Side-chain choices in a minibinder against a bacterial 4VR domain protein

The site on this bacterial 4-vinyl reductase (4VR) domain-containing protein is largely helical and hydrophobic, with charged residues among the nonpolar ones. The chemical problem for a 63-residue, two-helix minibinder is to displace water from that surface while accommodating its polar groups.

Target sequence: MGVETLRLEDIIKQKRPTLGGEVPVPVFRLLRLIGMQKILGESSGPTLYLVGKEIGSSLDVSTVEDFAKFIEDMKIGIPRILKLSGEKIVIRVDECVTCAGLPNIGEMVCHFEGGILAGALEKILKRPTKAVQTKSHAAGFEYCEFDVLLY

Starting binder sequence: NKKKKLAIKLIKKAAETADMVKEMIIEKSKGSGESDEEILERATLAMLQLAVITYLLFGNALN

All structures and effects here are computed, and none has been confirmed by experiment. Each trial mutates the binder and is compared with the baseline, the best design up to that point.

1. L50N and L57M have a negative predicted effect. In the baseline, Leu50 lies against target Met36 and Val51, and Leu57 against target Ile76, Val97 and Phe112. The variant cannot be placed reliably, so its contacts are unknown. Burying a polar asparagine among nonpolar groups is one plausible cost.

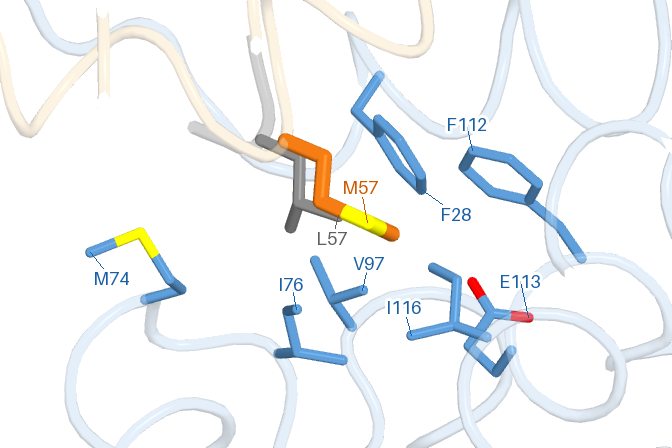
L57M near target Ile76, Val97 and Phe112, with the old side chain gray, the new one orange and target residues blue. The close-ups each come from a single predicted structure, whose polar contacts are dashed; the text follows the consensus of the predictions, so the two can differ.

2. With A14G and Q49M, predicted binding is stronger, and both mutations enter the baseline. Met49 gives up glutamine's hydrogen bond to the backbone of target Leu31 but still covers target Leu31, Gly35, Met36 and Ile39, a patch that probably prefers a nonpolar partner. Gly14 only grazes target Ile55, which alanine contacts more fully. The two contributions cannot be separated.

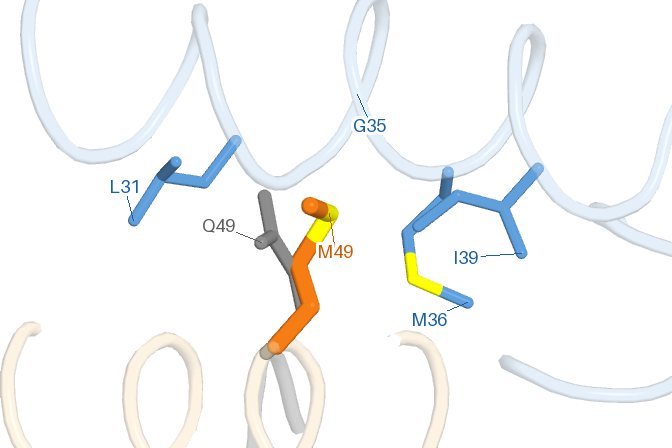
Q49M beside target Leu31, Gly35, Met36 and Ile39.

3. K9L with G14S is predicted to be damaging. Lys9, on the first helix, forms a hydrogen bond to the backbone of target Ser58 and a salt bridge with target Asp60. Leucine can make neither and finds no lasting contact, which may explain the decline. Ser14, like glycine, hardly reaches target Ile55.

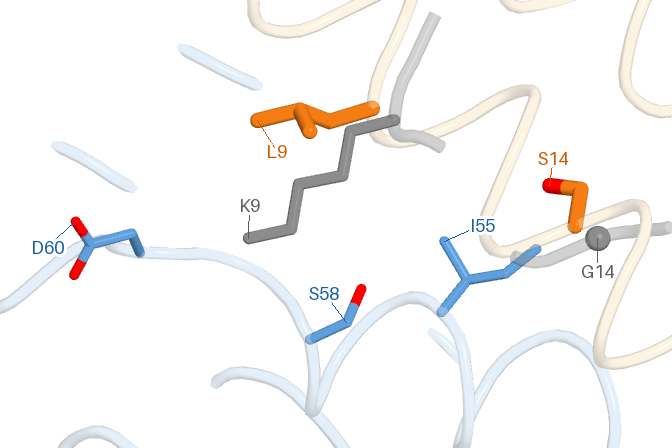
K9L and G14S with target Ile55, Ser58 and Asp60.

4. For I11K and K13H, the predicted effect is strongly negative. Baseline Ile11 touches target Leu8, while Lys13 rests on target Ser58 and pairs with target Glu54. No dependable arrangement emerges for the variant. A charge at a nonpolar contact could hurt, as could trading a salt-bridging lysine for a shorter, mostly neutral histidine.

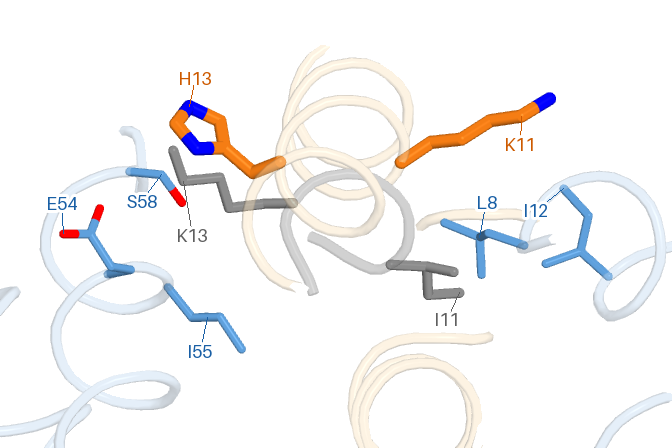
I11K and K13H with target Leu8, Ile12, Glu54 and Ser58.

5. I11V and M49I give weaker predicted binding. The shorter Val11 no longer holds on to target Leu8. Ile49 keeps methionine's four neighbors, although its branched shape may fit them differently. Farther away, binder Lys3 loses target Asp73 and binder Leu6 loses target Met74, so the cost may be spread out.

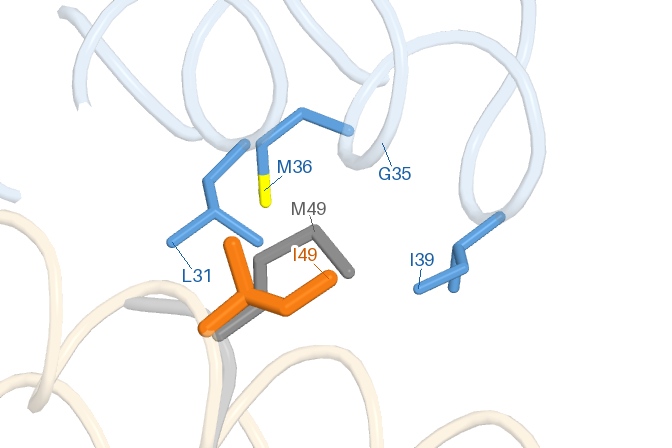
M49I among target Leu31, Gly35, Met36 and Ile39.

6. V21Q and Y55L are predicted to be tolerated, with essentially no change, and the baseline stays. Gln21 meets target Thr47 as valine does. Leu55 loses tyrosine's contact with target Ile12 and only brushes target Ile11. New packing by binder Leu50 and Thr54 may compensate.

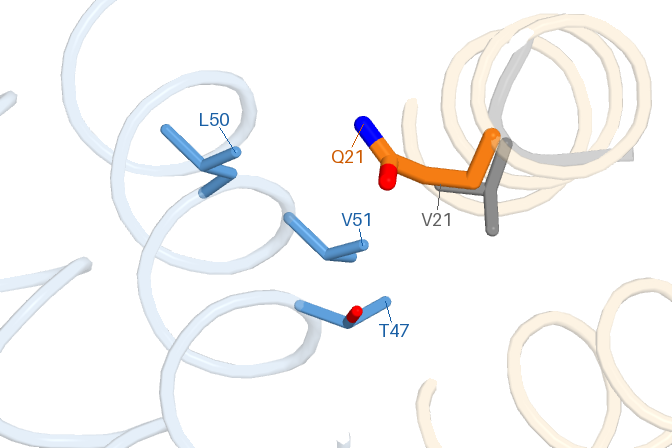
V21Q next to target Thr47, Leu50 and Val51.

7. L6Y and A61S weaken predicted binding. Leu6 sits against target Phe70 and Met74, whereas Tyr6 lies at target Asp60 and hydrogen-bonds to its backbone. Ser61 retains little of alanine's contact with target Met74. The new polar bond apparently does not repay the lost hydrophobic packing.

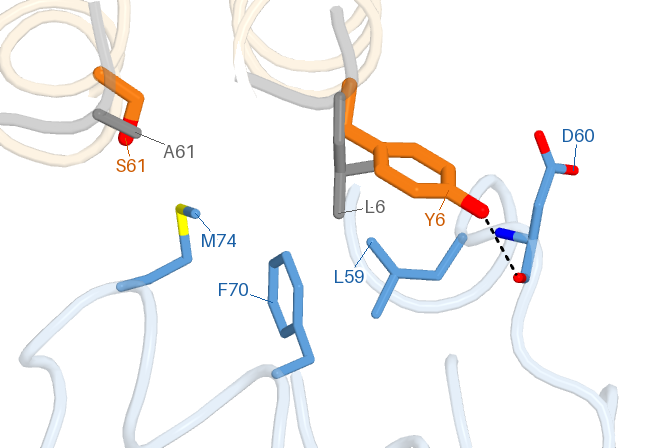
L6Y and A61S with target Leu59, Asp60, Phe70 and Met74.

8. The predicted effect of I53V with L57H is negative. Val53, one carbon smaller, loses target Phe28 and Leu31. His57 gains a hydrogen bond to target Glu113 but loses target Val97. Thinner packing and the cost of stripping water from a polar ring are both possible causes.

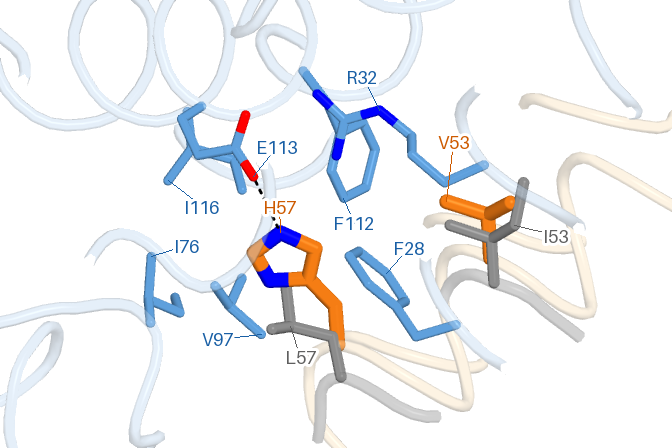
I53V and L57H with target Phe28, Arg32, Val97, Phe112 and Glu113.

9. M49L and N60H are predicted to be advantageous, and both are carried forward. Leu49 covers the same four target residues as methionine. His60 keeps asparagine's contact with target Glu22, adds target Met74 and Lys75, and hydrogen-bonds to the backbone of that methionine. This wider reach may supply the gain, though leucine could also fit better.

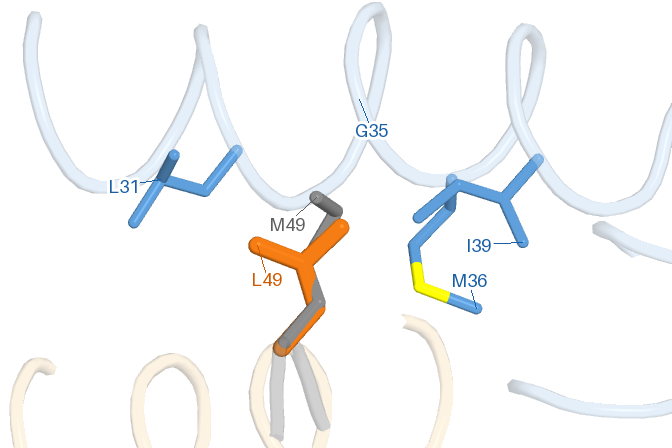
M49L against target Leu31, Gly35, Met36 and Ile39.

10. With R42F and F58L, predicted binding is much weaker. Arg42 only skims target Ile39 and Leu40, but Phe58 spans target Ile55, Phe70 and Met74. Leucine may be too small to fill that space, although the variant's placement is too uncertain to show this.

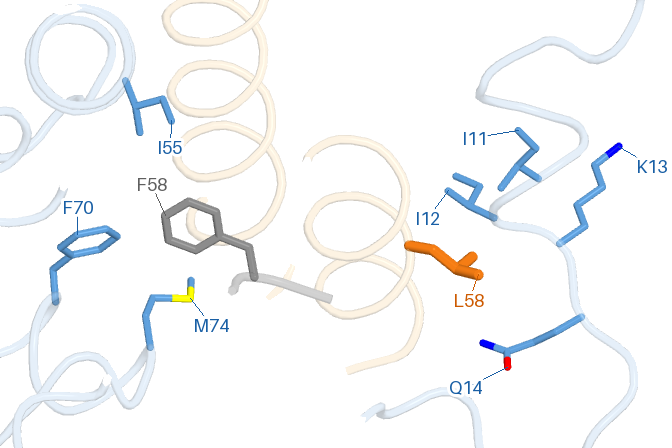
F58L overlaid on the baseline's pose, near target Ile55, Phe70 and Met74.

11. L10W and L56W are predicted to be severely damaging. Leu10 nestles among target Ile55, Leu59 and Phe70, and Leu56 among target Val23, Val27 and Phe28. The modelled complex is unreliable, so crowding by the bulky indole rings remains an inference.

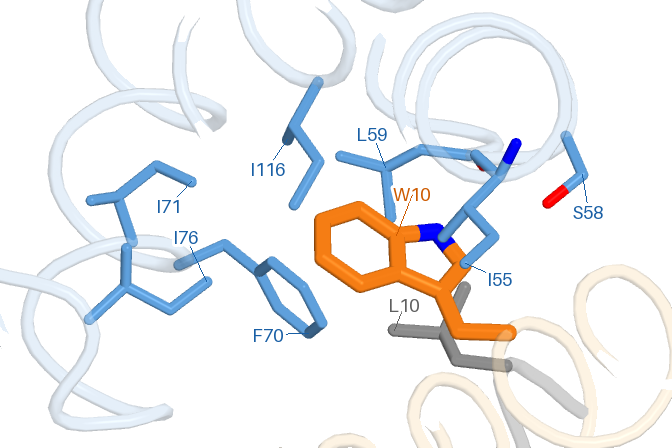
L10W amid target Ile55, Leu59, Phe70 and Ile71.

12. L10W, now paired with V52I, has a strongly negative predicted effect. Trp10 keeps leucine's three partners, Ile52 retains only a slight touch on target Leu31, and binder Leu6 loses target Met74. Two large declines share L10W, suggesting that tryptophan is too big here, though it is never tested alone.

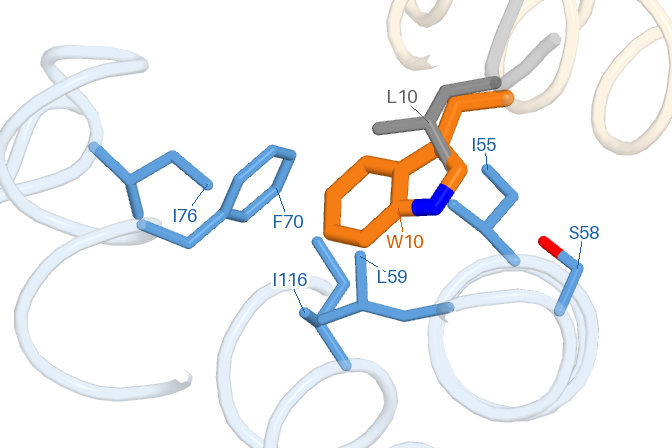
L10W with target Ile55, Ser58, Leu59 and Phe70.

13. L6F and L10F lead to weaker predicted binding. Phe6 exchanges target Phe70 and Met74 for target Leu59, while Phe10 keeps leucine's neighbors. Both aromatic residues tried at binder position 6 leave the same patch, which suggests that leucine's shape suits it better.

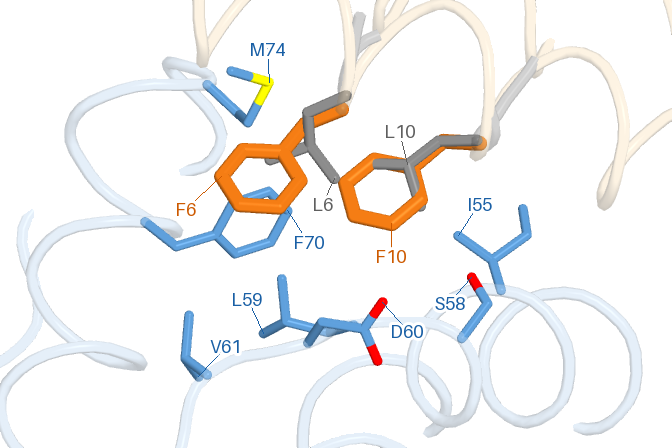
L6F and L10F with target Ile55, Leu59, Phe70 and Met74.

14. L45W with I53K is predicted to be highly damaging. Trp45 makes fuller contact with target Ile39 than leucine does. Lys53 loses target Leu31 and Met36, reaches target Leu48, and stays beside target Phe28, Arg32 and Phe112. A positive charge among hydrophobic groups and near an arginine is the likelier liability.

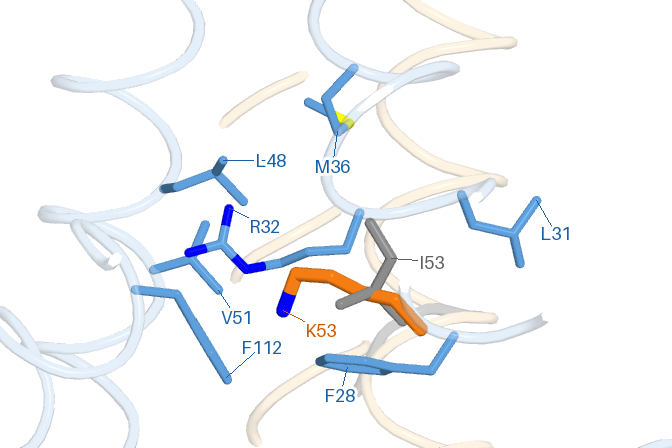
I53K among target Phe28, Arg32, Met36, Leu48 and Phe112.

15. M20F and V21W make predicted binding far weaker. Phe20 lacks methionine's contact with target Leu50, and binder Met24 loses that partner too, while Trp21 touches it along with target Thr47. The large ring may displace its neighbors, but the contacts do not readily explain so large a decline.

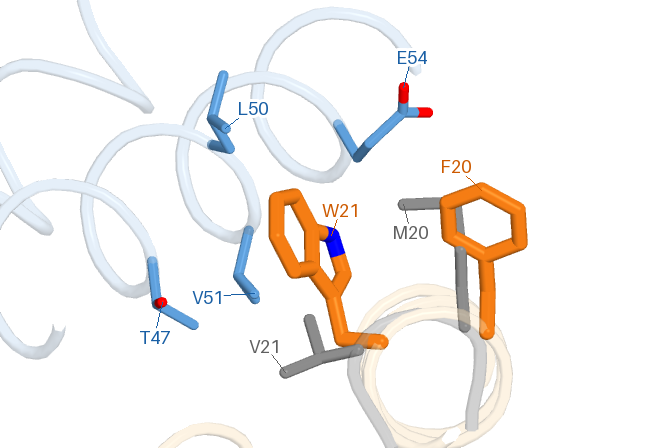
M20F and V21W with target Thr47, Leu50, Val51 and Glu54.

16. A51K and L57F have a positive predicted effect and join the baseline. Neither alanine nor lysine at binder position 51 steadily touches the target. Phe57 keeps leucine's contacts with target Phe28, Ile76, Val97 and Phe112 and extends to target Glu113 and Ile116. Better filling of this pocket is the likely explanation, though a contribution from Lys51 cannot be excluded.

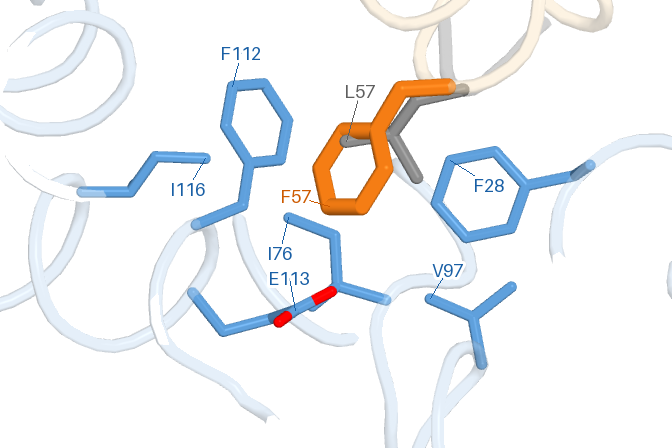
L57F with target Phe28, Ile76, Val97, Phe112, Glu113 and Ile116.

The best design in this ranked series carries A14G, Q49L, A51K, L57F and N60H. Its predicted binding is far stronger than the starting design's, and its interface is modelled with confidence.

Final binder sequence: NKKKKLAIKLIKKGAETADMVKEMIIEKSKGSGESDEEILERATLAMLLLKVITYLFFGHALN

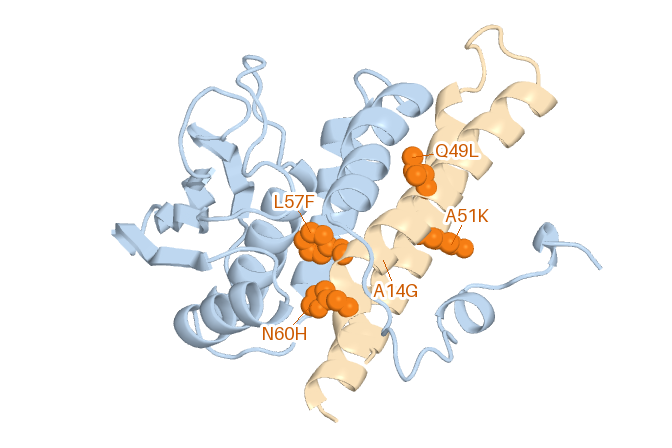
The final complex, with the target pale blue, the binder pale orange and side chains that differ from the start as orange spheres.

Because the mutations come in pairs, preferences at single positions are inferences. On the binder's second helix, the predictions favor a hydrophobic face: leucine at 49 and 50 and isoleucine at 53 around target Met36, leucine at 56 against target Val23 and Phe28, phenylalanine at 57 in the pocket by target Phe112, and phenylalanine at 58 over target Ile55 and Met74. On the first helix, they favor medium-sized aliphatic residues, with leucine at 6 and 10 near target Phe70 and isoleucine at 11.

Around this core, the favored polar contacts join binder Lys9 to the backbone of target Ser58, binder Lys13 to target Glu54, and binder His60 to the backbone of target Met74. The predictions argue against aromatic bulk at binder positions 6 and 10, and less certainly at 20, 21 and 56. They also disfavor polar or charged residues at 11, 50, 53 and 57, and smaller side chains at 11, 53 and 58.